# Tuning an antibody against a DUF4250 protein

The starting design is an antibody Fv, modelled on a DUF4250 domain-containing protein from Eubacteriales.

Starting design: VH: QVQLQESGPGLVKPSETLSLTCTVSGGSSDIRGLIWGWIRQPPGKGLEWIGSIQYPIGTIYNPSLKSRVTISVDTSKNQFSLKMNSMTAADTAVYYCARLQQYQESFGSENVSLMFAYWGQGTLVTVSS VL: QSALTQPPSVSGAPGQRVAISCTGSSALIGAGNYVHWYQQLPRTAPKLLIYGNSKRASGVPDRFSGSQSGTSASLVITGLQPEDEADYFCQSFDQSTDESVFGTGTKVTVL

Target: MIQRRFIMYQNIPNDPVMLLSFVNTQLRDYFTTLDLFCENFNVDRSELEEKLKSIDYEYNAATNQFV

Numbering runs sequentially along each chain. Heavy CDR-H3 reaches across target Y9 to N14 and E39 to K51, while CDR-H1 and CDR-H2 meet target M8, Y30 and F31. Light CDR-L3 lies beside target Y9.

All structures and changes in binding here come from computation, not from experiment. Each mutant is compared with the parent sequence, the best design up to that point.

## 1. Heavy Q101

Problem: What follows from Q to N at position 101, in CDR-H3?

Solution: The mutant comes out ahead in the prediction and becomes the parent sequence. Both amides hydrogen-bond to the backbone of target E39, but the shorter asparagine rests against target N40 instead of E39. Heavy Y118 now leans on E39, while heavy P56 leaves target Y30. The shorter reach probably suits this helix better.

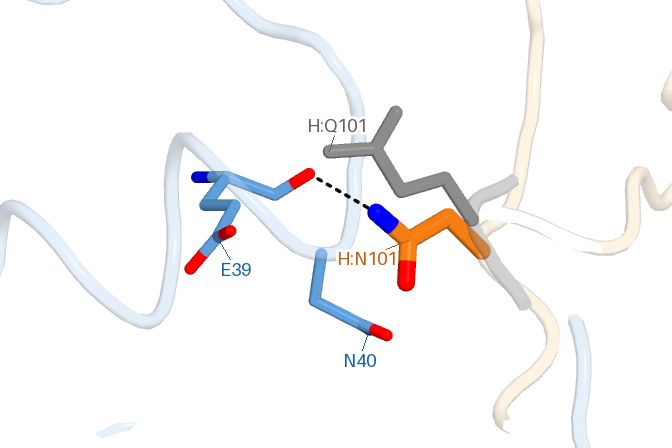
Heavy Q to N at position 101 beside target E39 and N40, with the old side chain gray, the new one orange and the target blue. Here and below, any dashes link polar atoms that lie close in one sampled model; the text goes by what most predictions agree on, which may be fewer bonds.

## 2. Heavy F107

Problem: How does F to A at position 107, in CDR-H3, fare?

Solution: It falls far behind in the prediction. The phenylalanine sits among target I12, N14, L19, V43, E47, L48 and K51, a largely hydrophobic pocket with a polar rim. With alanine, the antibody cannot be placed reliably, presumably because a methyl group cannot fill that space.

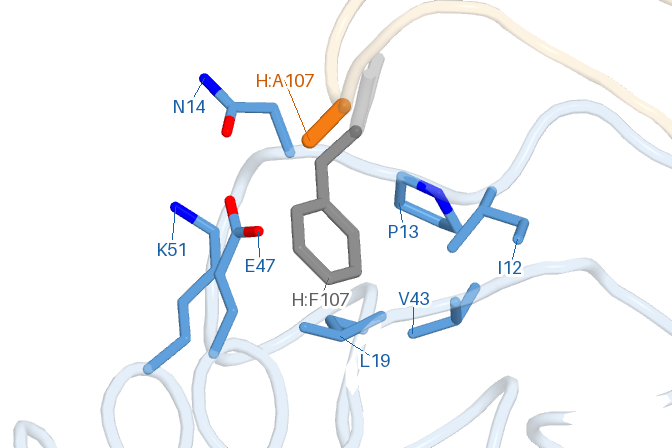
Heavy F to A at position 107, laid onto the parent's pose, with target I12, L19, V43 and neighbors.

## 3. Light Y51

Problem: What about Y to Q at position 51, in the framework?

Solution: The prediction is about level, so the parent sequence stays. The ring's contact with target N42 becomes a hydrogen bond, and heavy Q104 trades its backbone partner from target I12 to F41. Either kind of contact seems acceptable to N42.

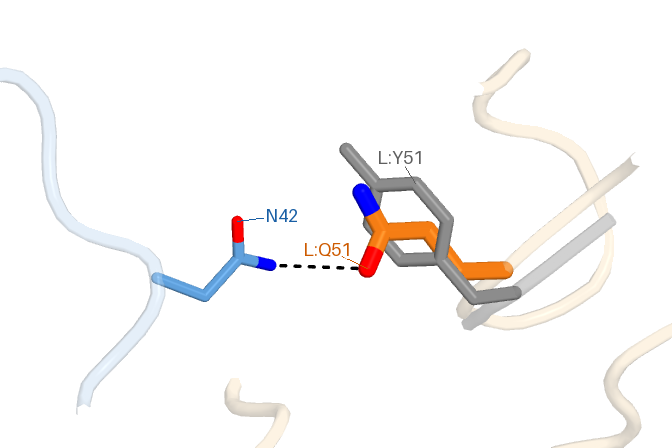
Light Y to Q at position 51, with target N42.

## 4. Heavy V112

Problem: What does V to R at position 112, in CDR-H3, do?

Solution: This mutant comes out behind in the prediction. Valine nestles against target Y9 and N11, whereas arginine lies against target M8. Heavy Q102 and light F93 also lose Y9, and new contacts from light D98 to target F6 do not compensate. The long, charged side chain probably unsettles the packing around Y9.

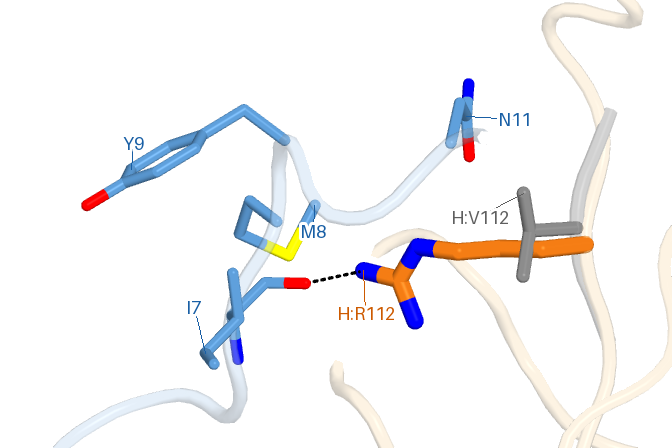
Heavy V to R at position 112, with target I7, M8, Y9 and N11.

## 5. Heavy R99

Problem: What is the effect of R to D at position 99, in CDR-H3?

Solution: The prediction puts it behind. Arginine forms a salt bridge with target E39, while aspartate finds no lasting partner. A short acid likely suits this acidic spot poorly.

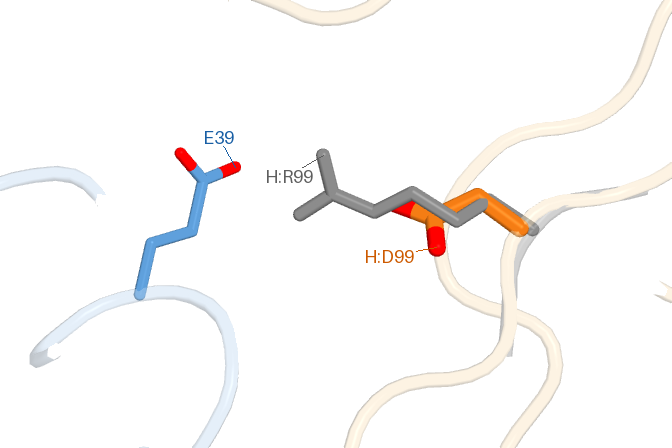
Heavy R to D at position 99, with target E39.

## 6. Heavy F107

Problem: What happens with F to E at position 107?

Solution: The mutant ends up far behind in the prediction. As with alanine, no dependable binding pose emerges. Glutamate offers more bulk, but burying its charge among target I12, L19, V43 and L48 would be costly. Both swaps suggest a need for a large nonpolar group.

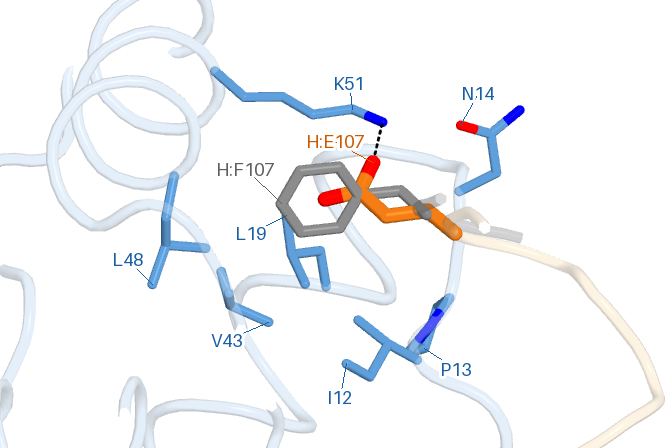
Heavy F to E at position 107, with target I12, L19, V43, L48 and neighbors.

## 7. Heavy P56

Problem: How does P to W at position 56, in CDR-H2, turn out?

Solution: It comes out far ahead in the prediction and is carried forward. In the parent, proline has no consistent target contact. Tryptophan both lies against target Y30 and hydrogen-bonds to it, as its broad ring and NH group allow. CDR-H1 joins in: heavy D30 meets Y30, and heavy S29 meets target F31. This cluster plausibly outweighs the contacts lost at target M8, Y9 and N11.

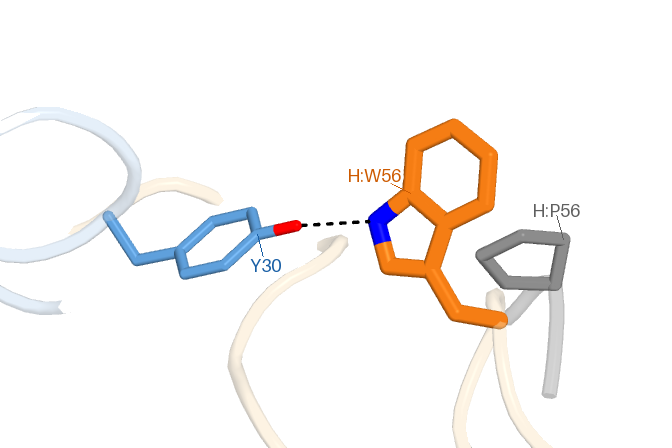
Heavy P to W at position 56, with target Y30 and the old binder laid onto the new pose.

## 8. Heavy D30

Problem: What comes of D to S at position 30, in CDR-H1?

Solution: The swap lands behind in the prediction. Aspartate rests on target Y30, with a hydrogen bond between their backbones, but serine only grazes it. Heavy W56 loses its hydrogen bond to Y30, and heavy S29 leaves target F31. Aspartate may help organize this cluster.

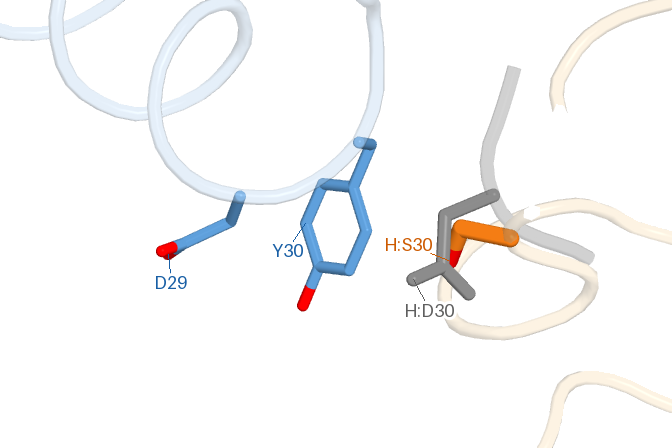
Heavy D to S at position 30, with target D29 and Y30.

## 9. Heavy R99

Problem: Where does R to K at position 99 leave the design?

Solution: It is about even in the prediction, and arginine stays. Lysine gives up the salt bridge to target E39 and hydrogen-bonds to target N40. Set beside the aspartate mutant, this suggests that a long, positive side chain matters more than that particular bridge.

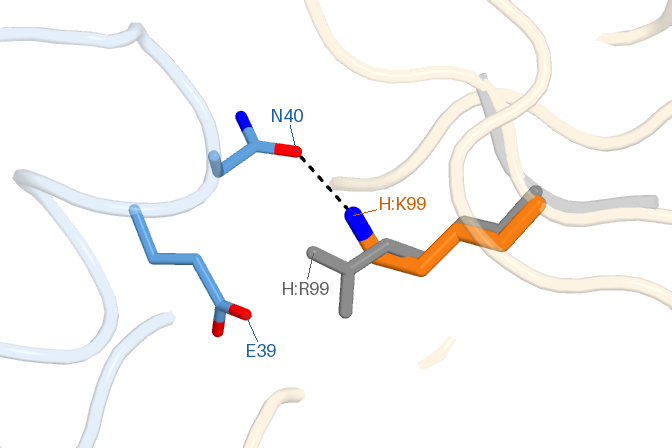
Heavy R to K at position 99, with target E39 and N40.

## 10. Heavy L100

Problem: What does L to A at position 100, in CDR-H3, bring?

Solution: The prediction hardly moves, so leucine stays. Either residue merely brushes target N40, so the extra bulk apparently adds little to the interface.

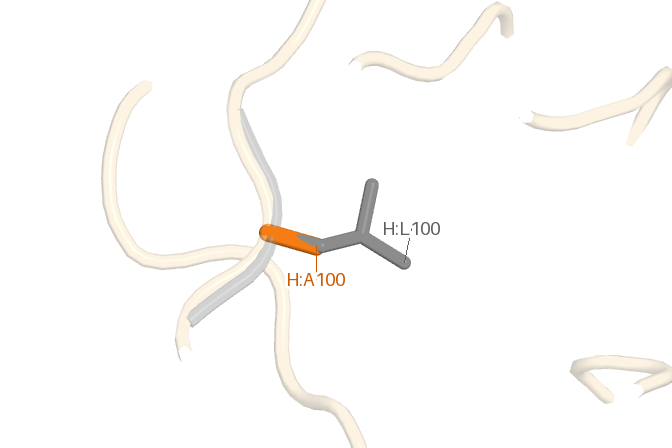
Heavy L to A at position 100, with no target residue near enough to draw.

## 11. Heavy N101

Problem: What follows from N to Q at position 101, restoring the starting residue?

Solution: The mutant drops far behind in the prediction. In this parent, asparagine hydrogen-bonds to both the backbone and side chain of target E39 and touches target N40. Glutamine keeps the backbone bond and leans on E39, but loses the rest. Heavy S29 and D30 also let go of target F31 and Y30, so one extra methylene may disturb the fit well beyond its own site.

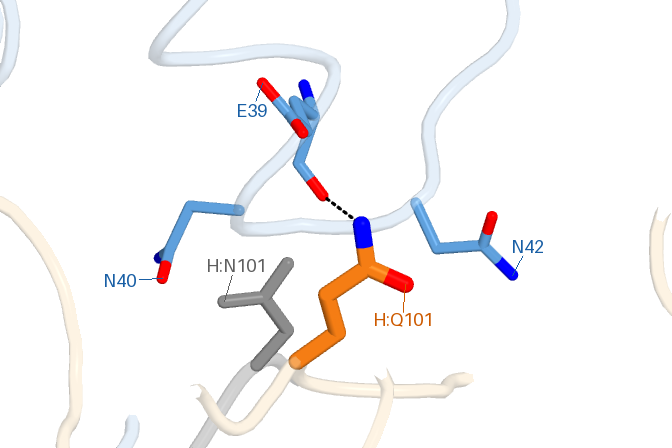
Heavy N to Q at position 101, with target E39, N40 and N42.

## 12. Light D98

Problem: How does D to Q at position 98, in CDR-L3, fare?

Solution: The prediction puts this mutant ahead, making it the parent sequence. Aspartate touches target M8 and hydrogen-bonds to its backbone. Glutamine bonds to the backbones of both target F6 and M8 and rests against target I7. Heavy S52 and I57 also gain contacts along this stretch. A longer amide that can donate as well as accept hydrogen bonds probably suits the exposed backbone.

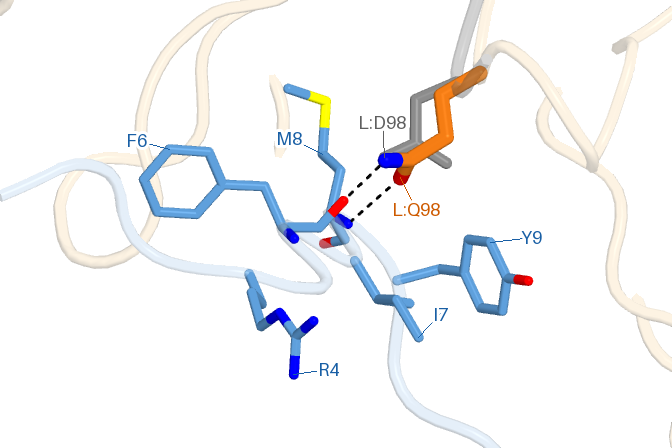
Light D to Q at position 98, with target R4 and F6 through Y9.

## 13. Heavy D30

Problem: What does D to S at position 30 do in this parent?

Solution: It again comes out behind in the prediction. Serine keeps aspartate's contacts with target Y30 this time, so those cannot explain the result. Heavy I57 leaves target I7 and M8, and heavy W56 once more loses its hydrogen bond to Y30. That recurring loss hints that aspartate supports the tryptophan indirectly.

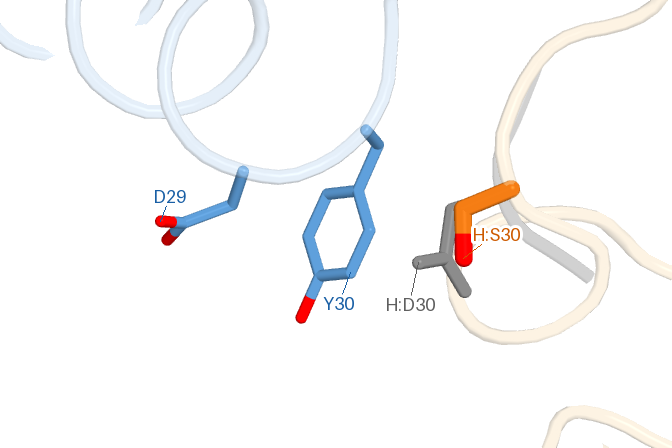
Heavy D to S at position 30 in the updated parent, with target D29 and Y30.

## 14. Light F93

Problem: What about F to Y at position 93, in CDR-L3?

Solution: Mutant and parent are roughly tied in the prediction, and phenylalanine stays. Both rings lie against target Y9, and the added hydroxyl finds no hydrogen-bond partner on the target. Light Q95 gains a bond to Y9 without evident benefit.

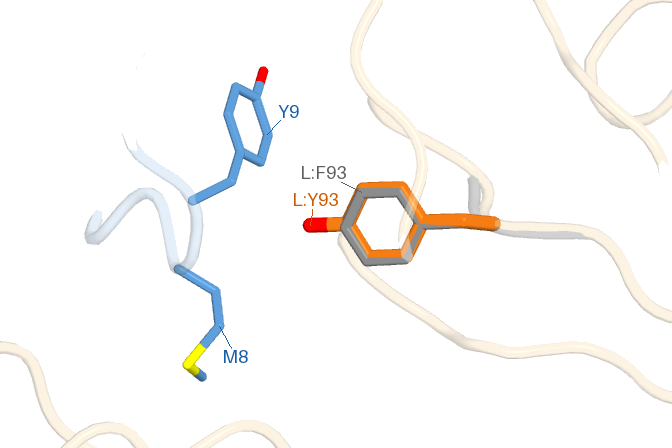
Light F to Y at position 93, with target M8 and Y9.

## 15. Heavy I60

Problem: What is the effect of I to F at position 60, in CDR-H2?

Solution: The prediction is essentially unchanged, so isoleucine remains. Phenylalanine keeps the contact with target M8 and reaches target F6, but light Q98 loses its hydrogen bond to the F6 backbone. Gain and loss may cancel.

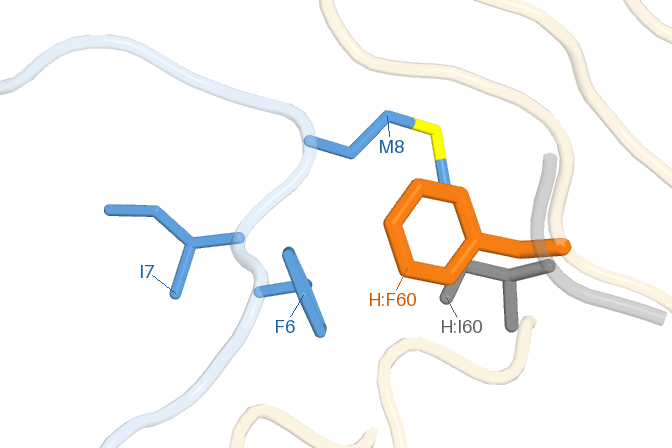
Heavy I to F at position 60, with target F6, I7 and M8.

## 16. Heavy N101

Problem: How does N to W at position 101 turn out?

Solution: It finishes far behind in the prediction. Tryptophan presses on target E39 and N40 but makes neither of asparagine's hydrogen bonds. Heavy R99 loses its salt bridge to E39, and heavy Y118 stops leaning on that residue. Together with glutamine, this points to a tight site that prefers a short polar group.

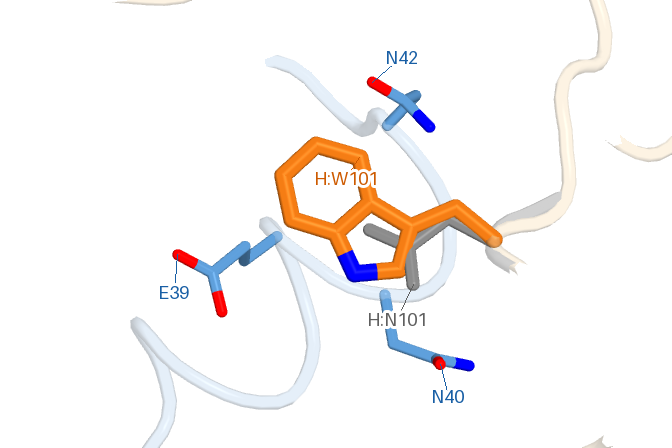
Heavy N to W at position 101, with target E39, N40 and N42.

## 17. Heavy L34

Problem: What comes of L to P at position 34, in CDR-H1?

Solution: The mutant comes out behind in the prediction. Leucine fits against target F31 and N40, which proline scarcely reaches. Heavy S28 also loses its hydrogen bond to target T32. Shorter reach and a more constrained backbone could both contribute.

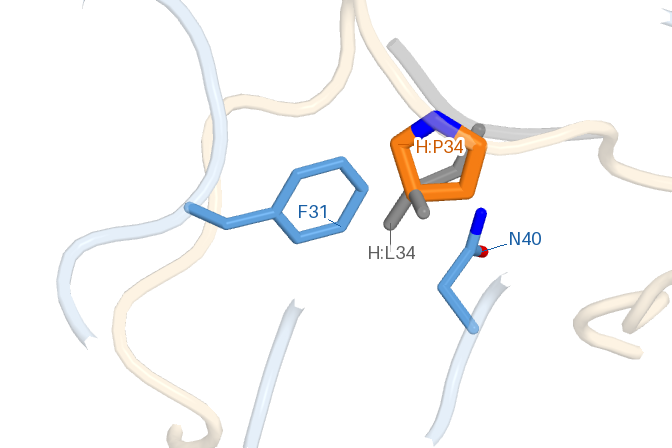
Heavy L to P at position 34, with target F31 and N40.

## The resulting design

Mutant 12 is the best overall. It carries heavy Q to N at position 101, heavy P to W at position 56 and light D to Q at position 98. It comes out far ahead of the start in the prediction, with a confidently modelled interface.

Final design: VH: QVQLQESGPGLVKPSETLSLTCTVSGGSSDIRGLIWGWIRQPPGKGLEWIGSIQYWIGTIYNPSLKSRVTISVDTSKNQFSLKMNSMTAADTAVYYCARLNQYQESFGSENVSLMFAYWGQGTLVTVSS VL: QSALTQPPSVSGAPGQRVAISCTGSSALIGAGNYVHWYQQLPRTAPKLLIYGNSKRASGVPDRFSGSQSGTSASLVITGLQPEDEADYFCQSFDQSTQESVFGTGTKVTVL

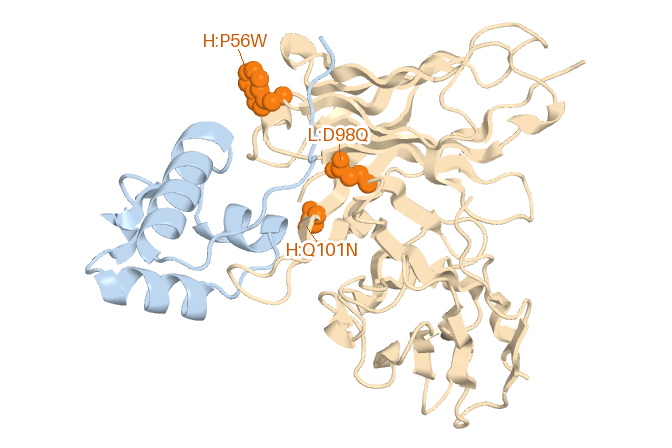
The whole final complex, target pale blue and binder pale orange, with side chains that differ from the start as orange spheres.

## What this target wants

The predictions favor a large hydrophobic side chain at heavy 107, filling the pocket of target I12, L19, V43 and L48. At target E39 and N40, they favor a short amide at heavy 101 and a long, positive residue at heavy 99. Around target Y30 and F31, they favor tryptophan at heavy 56, supported by aspartate at heavy 30 and leucine at heavy 34. Along the target's N-terminal loop, glutamine at light 98 suits the backbone of F6 and M8, and compact valine at heavy 112 suits Y9.

Heavy 60 and 100 and light 51 and 93 tolerate the swaps tried. The predictions argue against a small or acidic residue at heavy 107, extra bulk at heavy 101, an acid at heavy 99, arginine at heavy 112, serine at heavy 30 and proline at heavy 34.